# A minibinder on the sheet and helix of a DUF1795 protein

The surface covered in this study belongs to a DUF1795 domain-containing protein. It spans a β-sheet, a neighbouring helix and their loops, with hydrophobic side chains at the centre and acidic ones around the rim. The binder, 64 residues long, meets it mainly through the second of its three helices.

Target sequence: MVEIYEDHGIRFQYPADWEMEVTDDGPVTTVSIQSPSGLAFAIVTMDETCPAPAEVADEALEAMREEYPTLDASPALETIASHGAAGHDVEFLSLDMTNSCEIRCFRTPRRTIFLFGQWSDLDSAENAAYFGDVKRSLSEMDS

Starting binder: MKTLLERLVELKKEYKELKKDPDDEGNRYRAIMYFGPIIFLYFYIYNRSKDPEEREKAREVYHQ

All structures and binding outcomes here are computed, not measured. Each mutant is compared with its parent, the best design up to that point.

## I32M, Y62N and H63S

Against the starting design, this mutant is predicted to bind far worse. In the parent, I32 rests against target L95 and M97, while Y62 and H63 hydrogen-bond to target E67 and E66. Shortening the latter pair may put those acids out of reach, but the mutant cannot be placed reliably, and no single substitution can be blamed.

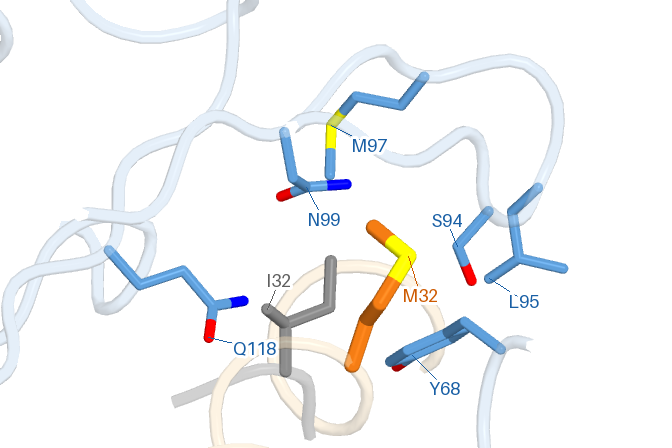
I32M near target S94, L95 and M97, with the old side chain gray, the new one orange and target residues blue. Here and below, any dashes link polar atoms that lie close in one sampled model; the text goes by what most predictions agree on, which may be fewer bonds.

## R7W

The predicted affinity of the R7W mutant comes out behind the parent's. In the first helix, R7 forms a salt bridge with target E21. Tryptophan gives this up to lie across target T23, T30 and S32, and binder R30 loses its hydrogen bond to the backbone of target P36. The new contact apparently does not repay these losses.

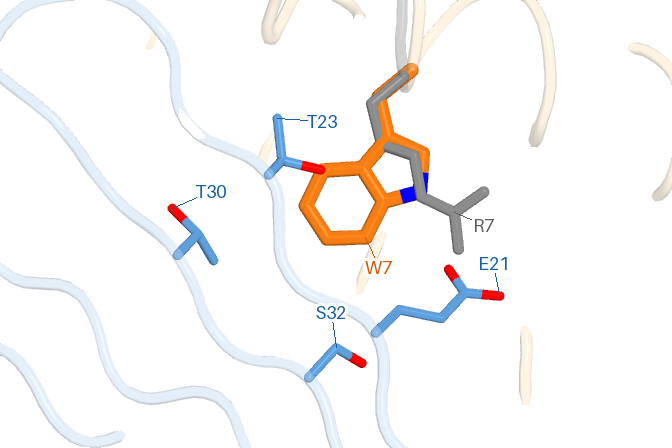
R7W with target E21, T23, T30 and S32.

## R7S and F43G

The computed effect of R7S with F43G is strongly negative, and no dependable complex emerges. Serine cannot form the salt bridge to target E21. Glycine removes a ring in the second helix that touches target E59, A60, A63 and F114, and it also tends to destabilize helices. Either change could be responsible.

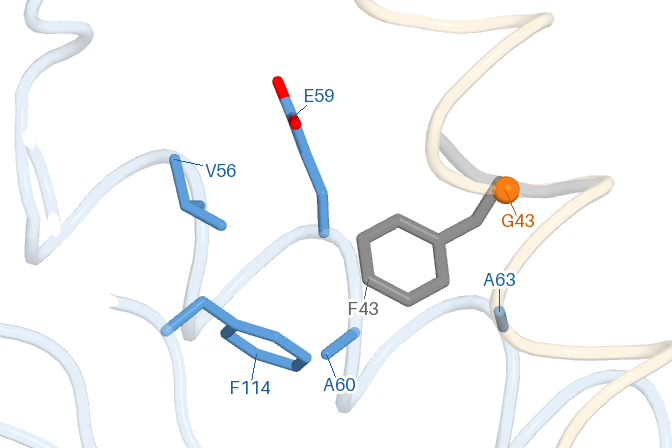
F43G, laid onto the parent's pose, with target V56, E59, A60, A63 and F114.

## F43V

Consider F43V, which is predicted to worsen binding greatly. Again the binding geometry is uncertain, this time after a single substitution. Valine is hydrophobic but short, and probably cannot bridge the target's helix and its sheet residue F114 as phenylalanine does.

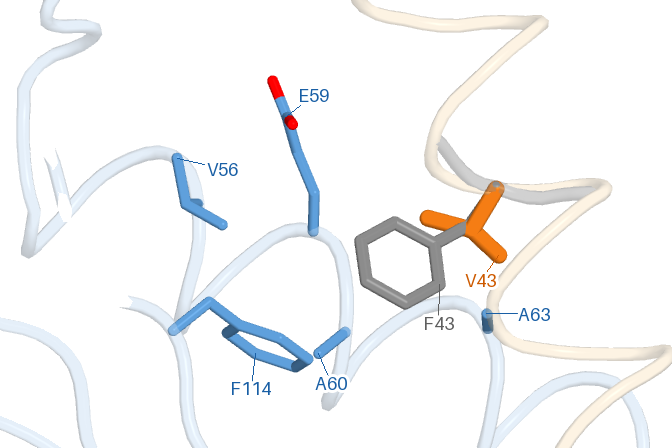
F43V, laid onto the parent's pose, with target V56, E59, A60, A63 and F114.

## R7W, P37M and S49N

This mutant is predicted to bind better and becomes the new parent. W7 again covers target T23, T30 and S32, but now also hydrogen-bonds to E21. M37 keeps proline's contacts with target F41 and I43 and adds Q34. Position 49, in a loop, has no persistent contact before or after.

Since R7W alone is unfavorable, the gain seems to need at least one companion. P37M is a plausible candidate, because it also restores a backbone NH within the second helix, but it is not tested alone.

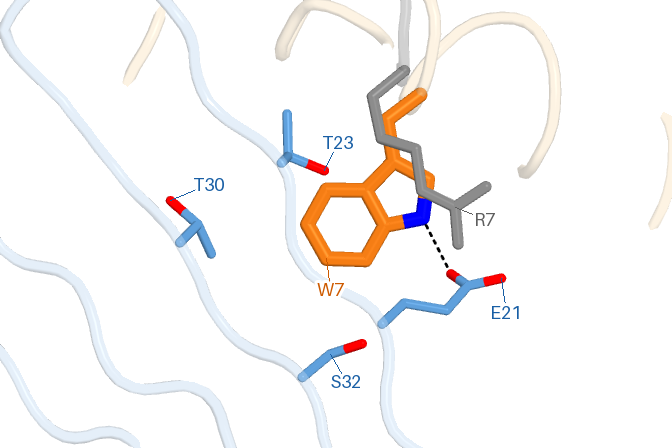
R7W with target E21, T23, T30 and S32.

## L4R

The modelled affinity of the L4R mutant falls behind the parent's. Leucine lies against target T23 and D25. Arginine keeps the backbone hydrogen bond to D25, adds a salt bridge to it and hydrogen-bonds to the backbone of target V28. It leaves T23, however, and binder W7 loses its hydrogen bond to target E21. The contacts do not clearly explain why the trade is unfavorable.

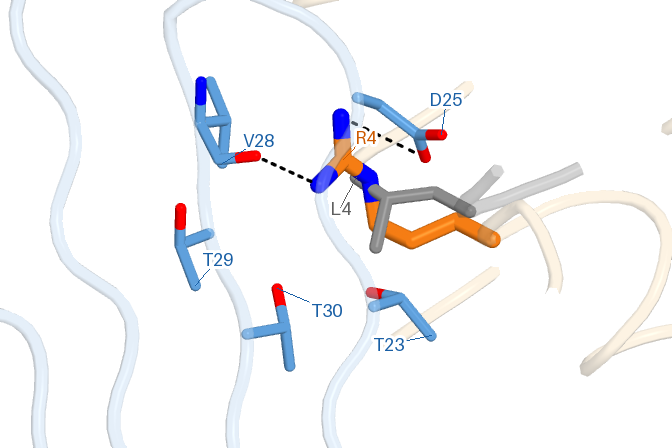
L4R with target T23, D25, V28 and T30.

## R48K

The predicted effect of R48K on binding is strongly negative. Near the end of the second helix, R48 leans on target P51 and forms a salt bridge with E59. Lysine holds no lasting contact, and distant hydrogen bonds vanish too, including those from binder L4 and W7. Positive charge alone is evidently insufficient, and arginine's flat end group may matter.

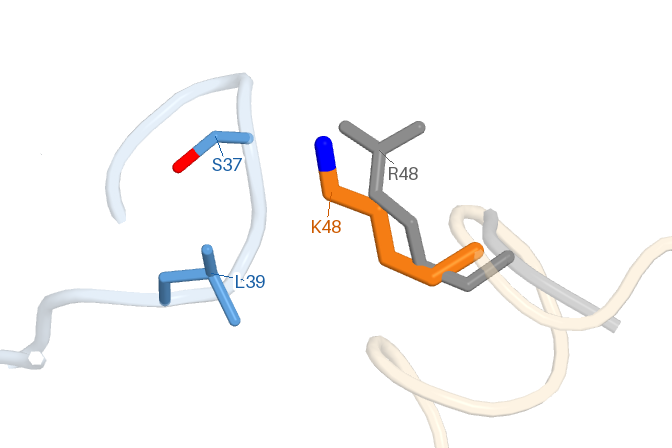
R48K, with the old binder laid onto the new pose, near target S37 and L39.

## Y34S and F43Y

Consider Y34S with F43Y, a pair expected to weaken binding severely. Binder Y34 only grazes target Q34, and serine makes no regular contact. Y43 hydrogen-bonds to the backbone of target V56 and stays against E59 and A60, but loses A63 and F114. Accommodating the hydroxyl may pull the ring from its seat, although Y34S could also contribute.

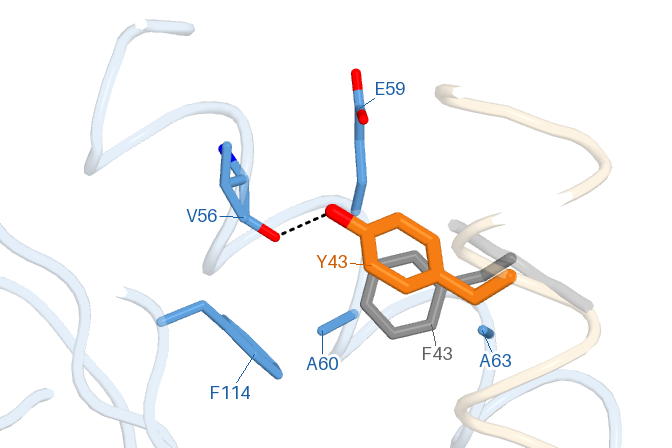
F43Y with target V56, E59, A60, A63 and F114.

## L4S

Relative to the parent, L4S is predicted to be about equivalent, and it is not retained. Serine replaces leucine's nonpolar contacts with hydrogen bonds to target T23 and D25, and the backbone bond to D25 survives. This position appears not to require a hydrophobic side chain.

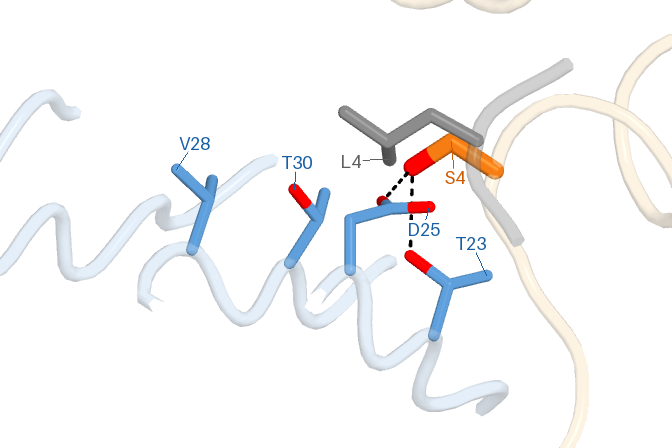
L4S with target T23, D25, V28 and T30.

## M33V and I39H

The computed affinity of the M33V, I39H mutant comes out far behind, with no trustworthy placement on the target. In the parent, M33 reaches target Q34, G38 and F41, and I39 lies along target A63 and E67. Valine shortens the first side chain and histidine makes the second polar. Both could loosen the second helix's fit, but their effects cannot be separated.

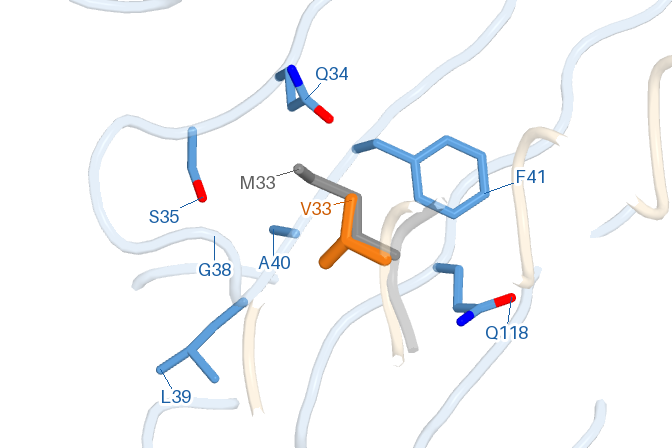
M33V with target Q34, G38, L39, A40 and F41.

## F40V

The effect of F40V on predicted binding is positive, and the substitution is carried forward. F40 contacts target T30, I43 and F114. Valine keeps I43 and F114 and exchanges T30 for F116, while binder L4 now reaches target T30 and binder R30 meets target G38. W7 trades its hydrogen bond to target E21 for simple contact. The smaller side chain may let the helix settle more comfortably on the sheet.

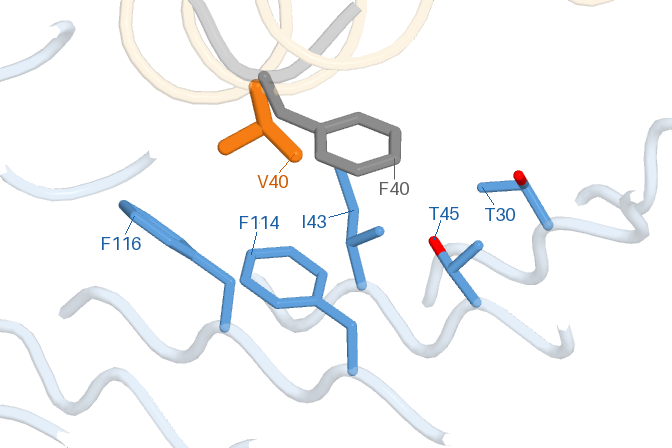
F40V with target T30, I43, T45, F114 and F116.

## F35E, V40F and F43L

Consider F35E, V40F and F43L, which together are predicted to impair binding greatly. F35 lies against target E67 and Y68, whereas glutamate hydrogen-bonds to target Y68 and S94 and brings negative charge to an acidic region. Restoring F40 forfeits target F116. L43 keeps target E59, A60 and A63 but misses V56 and F114. The losses at 40 and 43 agree with earlier mutants, though each substitution's share is unknown.

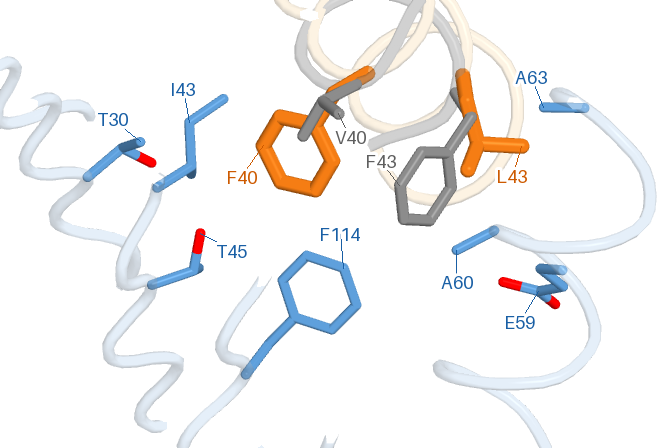
F43L and V40F with target T30, I43, E59, A60, A63 and F114.

## L4Q and R48H

This mutant is modelled as binding better, and both substitutions pass into the new parent. Q4 keeps the backbone bond to target D25, lies against that residue and turns leucine's contact with target T30 into a hydrogen bond. H48 gives up arginine's salt bridges to target E55 and E59, but stays on P51 and hydrogen-bonds to E59. Binder W7 also gains a hydrogen bond to target S32.

Neither substitution can take the credit alone. Still, histidine shares with arginine a flat hydrogen-bonding group that lysine lacks, which may suit the P51 and E59 site.

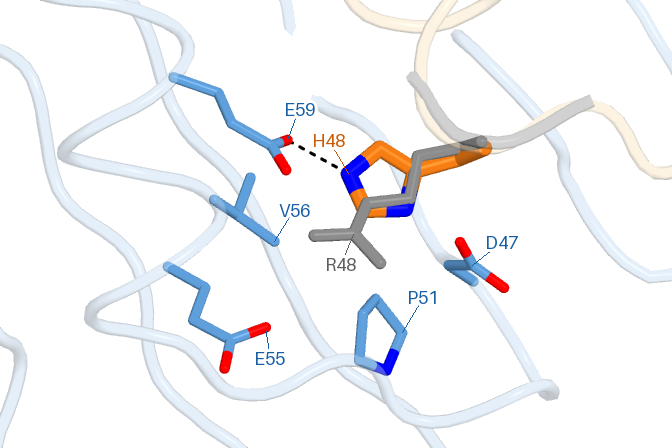
R48H with target D47, P51, E55, V56 and E59.

## E25L, F35L and K50P

The predicted affinity of this mutant trails the parent's by a wide margin. Binder E25 has no stable target contact, but leucine there meets target P51. L35 leaves the ring's position at target E67 and Y68 and only brushes T30. P50 loses lysine's faint contact with target T49, and binder Y62 loses its bond to target E67. Such different neighbours suggest that the binder has shifted.

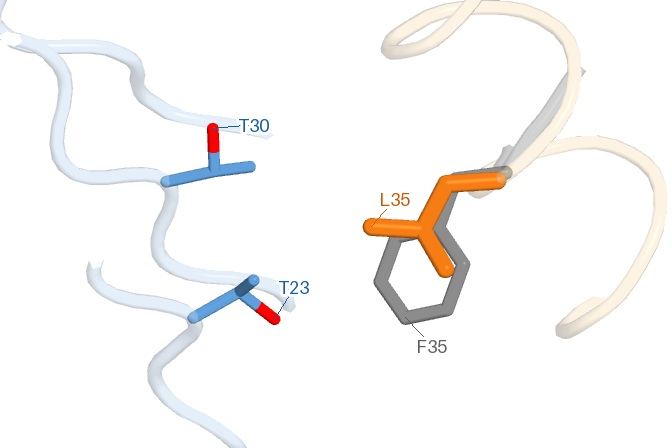
F35L, with the old binder laid onto the new pose, near target T23 and T30.

## E25L

The computed effect of E25L alone is strongly negative. The binder adopts a different pose, with L25 against target P51 and E55. This substitution could therefore account for the previous result without F35L or K50P. A new hydrophobic patch may favor a competing arrangement, even at a position that previously lay outside the interface.

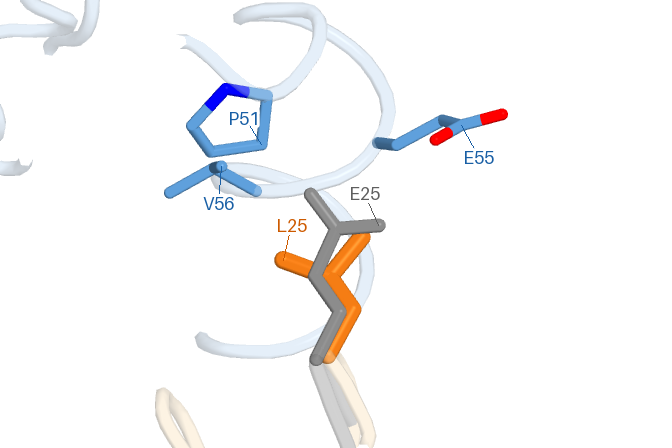
E25L, with the old binder laid onto the new pose, near target P51, E55 and V56.

## N47K

Consider N47K, which is expected to leave binding about the same and is not adopted. Both side chains lie against target E59. Lysine forms no salt bridge despite its charge, and binder H48 sits less closely against E59. A nearby acid does not guarantee a gain from a basic residue.

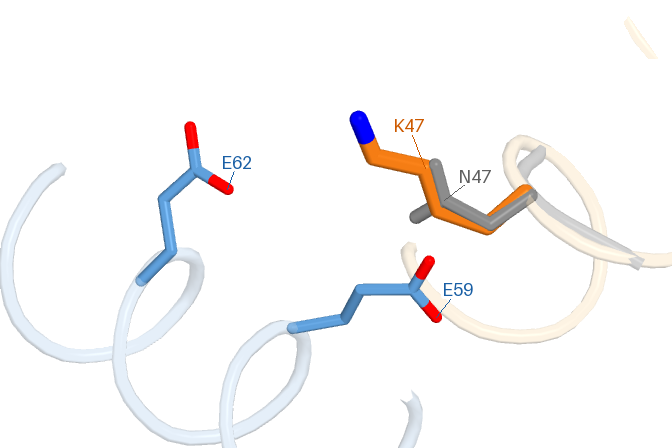
N47K with target E59 and E62.

## I39R and L41N

Against the parent, this mutant is predicted to be far worse, and its pose changes. I39 normally lies along target A63, M64 and E67. Arginine instead turns up on the sheet, forming a salt bridge with target E21 and a hydrogen bond with S32. Position 41 moves from slight contact with target T30 to slight contact with Y68 and L95. Making these hydrophobic positions polar probably undermines the original fit, though neither change is isolated.

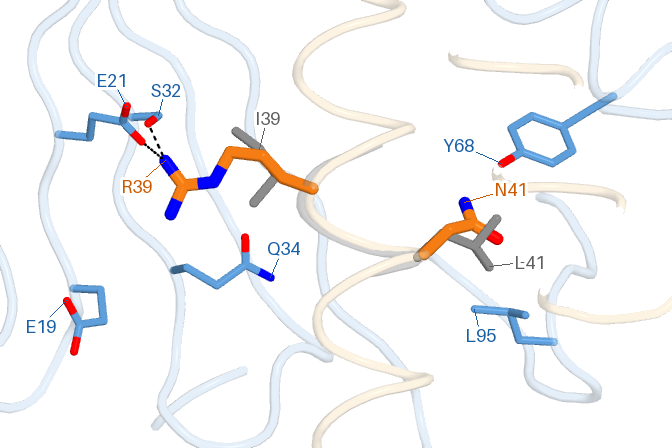
I39R and L41N, with the old binder laid onto the new pose, near target E21, S32, Y68 and L95.

## What the target asks of a binder

The best design carries L4Q, R7W, P37M, F40V, R48H and S49N. Its modelled interface is confident, and it is predicted to bind far better than the starting design.

Final binder: MKTQLEWLVELKKEYKELKKDPDDEGNRYRAIMYFGMIIVLYFYIYNHNKDPEEREKAREVYHQ

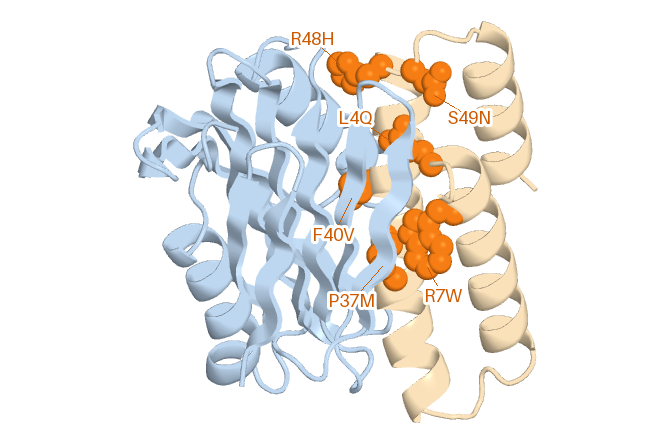
The final complex, with the target pale blue, the binder pale orange and side chains that differ from the start as orange spheres.

The predictions favor a hydrophobic face on the binder's second helix, sized position by position. Phenylalanine at 43 spans the target's helix and F114, and every mutant that replaces it fares far worse, although only valine is tested alone. At 40, the smaller valine is preferred over target I43, F114 and F116. Binder I32, M33, F35, M37 and I39 complete this face, but the evidence for each comes from combined substitutions.

At the rim, the predictions favor well-placed hydrogen bonds over added charge. Binder Q4 bonds to target T30 and, through the backbone, D25, and serine is also tolerated there. W7 covers target E21 and T23 and bonds to S32, but is favorable only alongside other changes. Position 48 suits histidine or arginine against target P51 and E59, while binder Y44 and Y62 bond to target D47 and E67.

The computed results argue against arginine at 4, lysine at 48, leucine at 25 and, less directly, polar residues at 39. They also caution against valuing a new salt bridge or hydrophobic contact that comes at the expense of the established pose.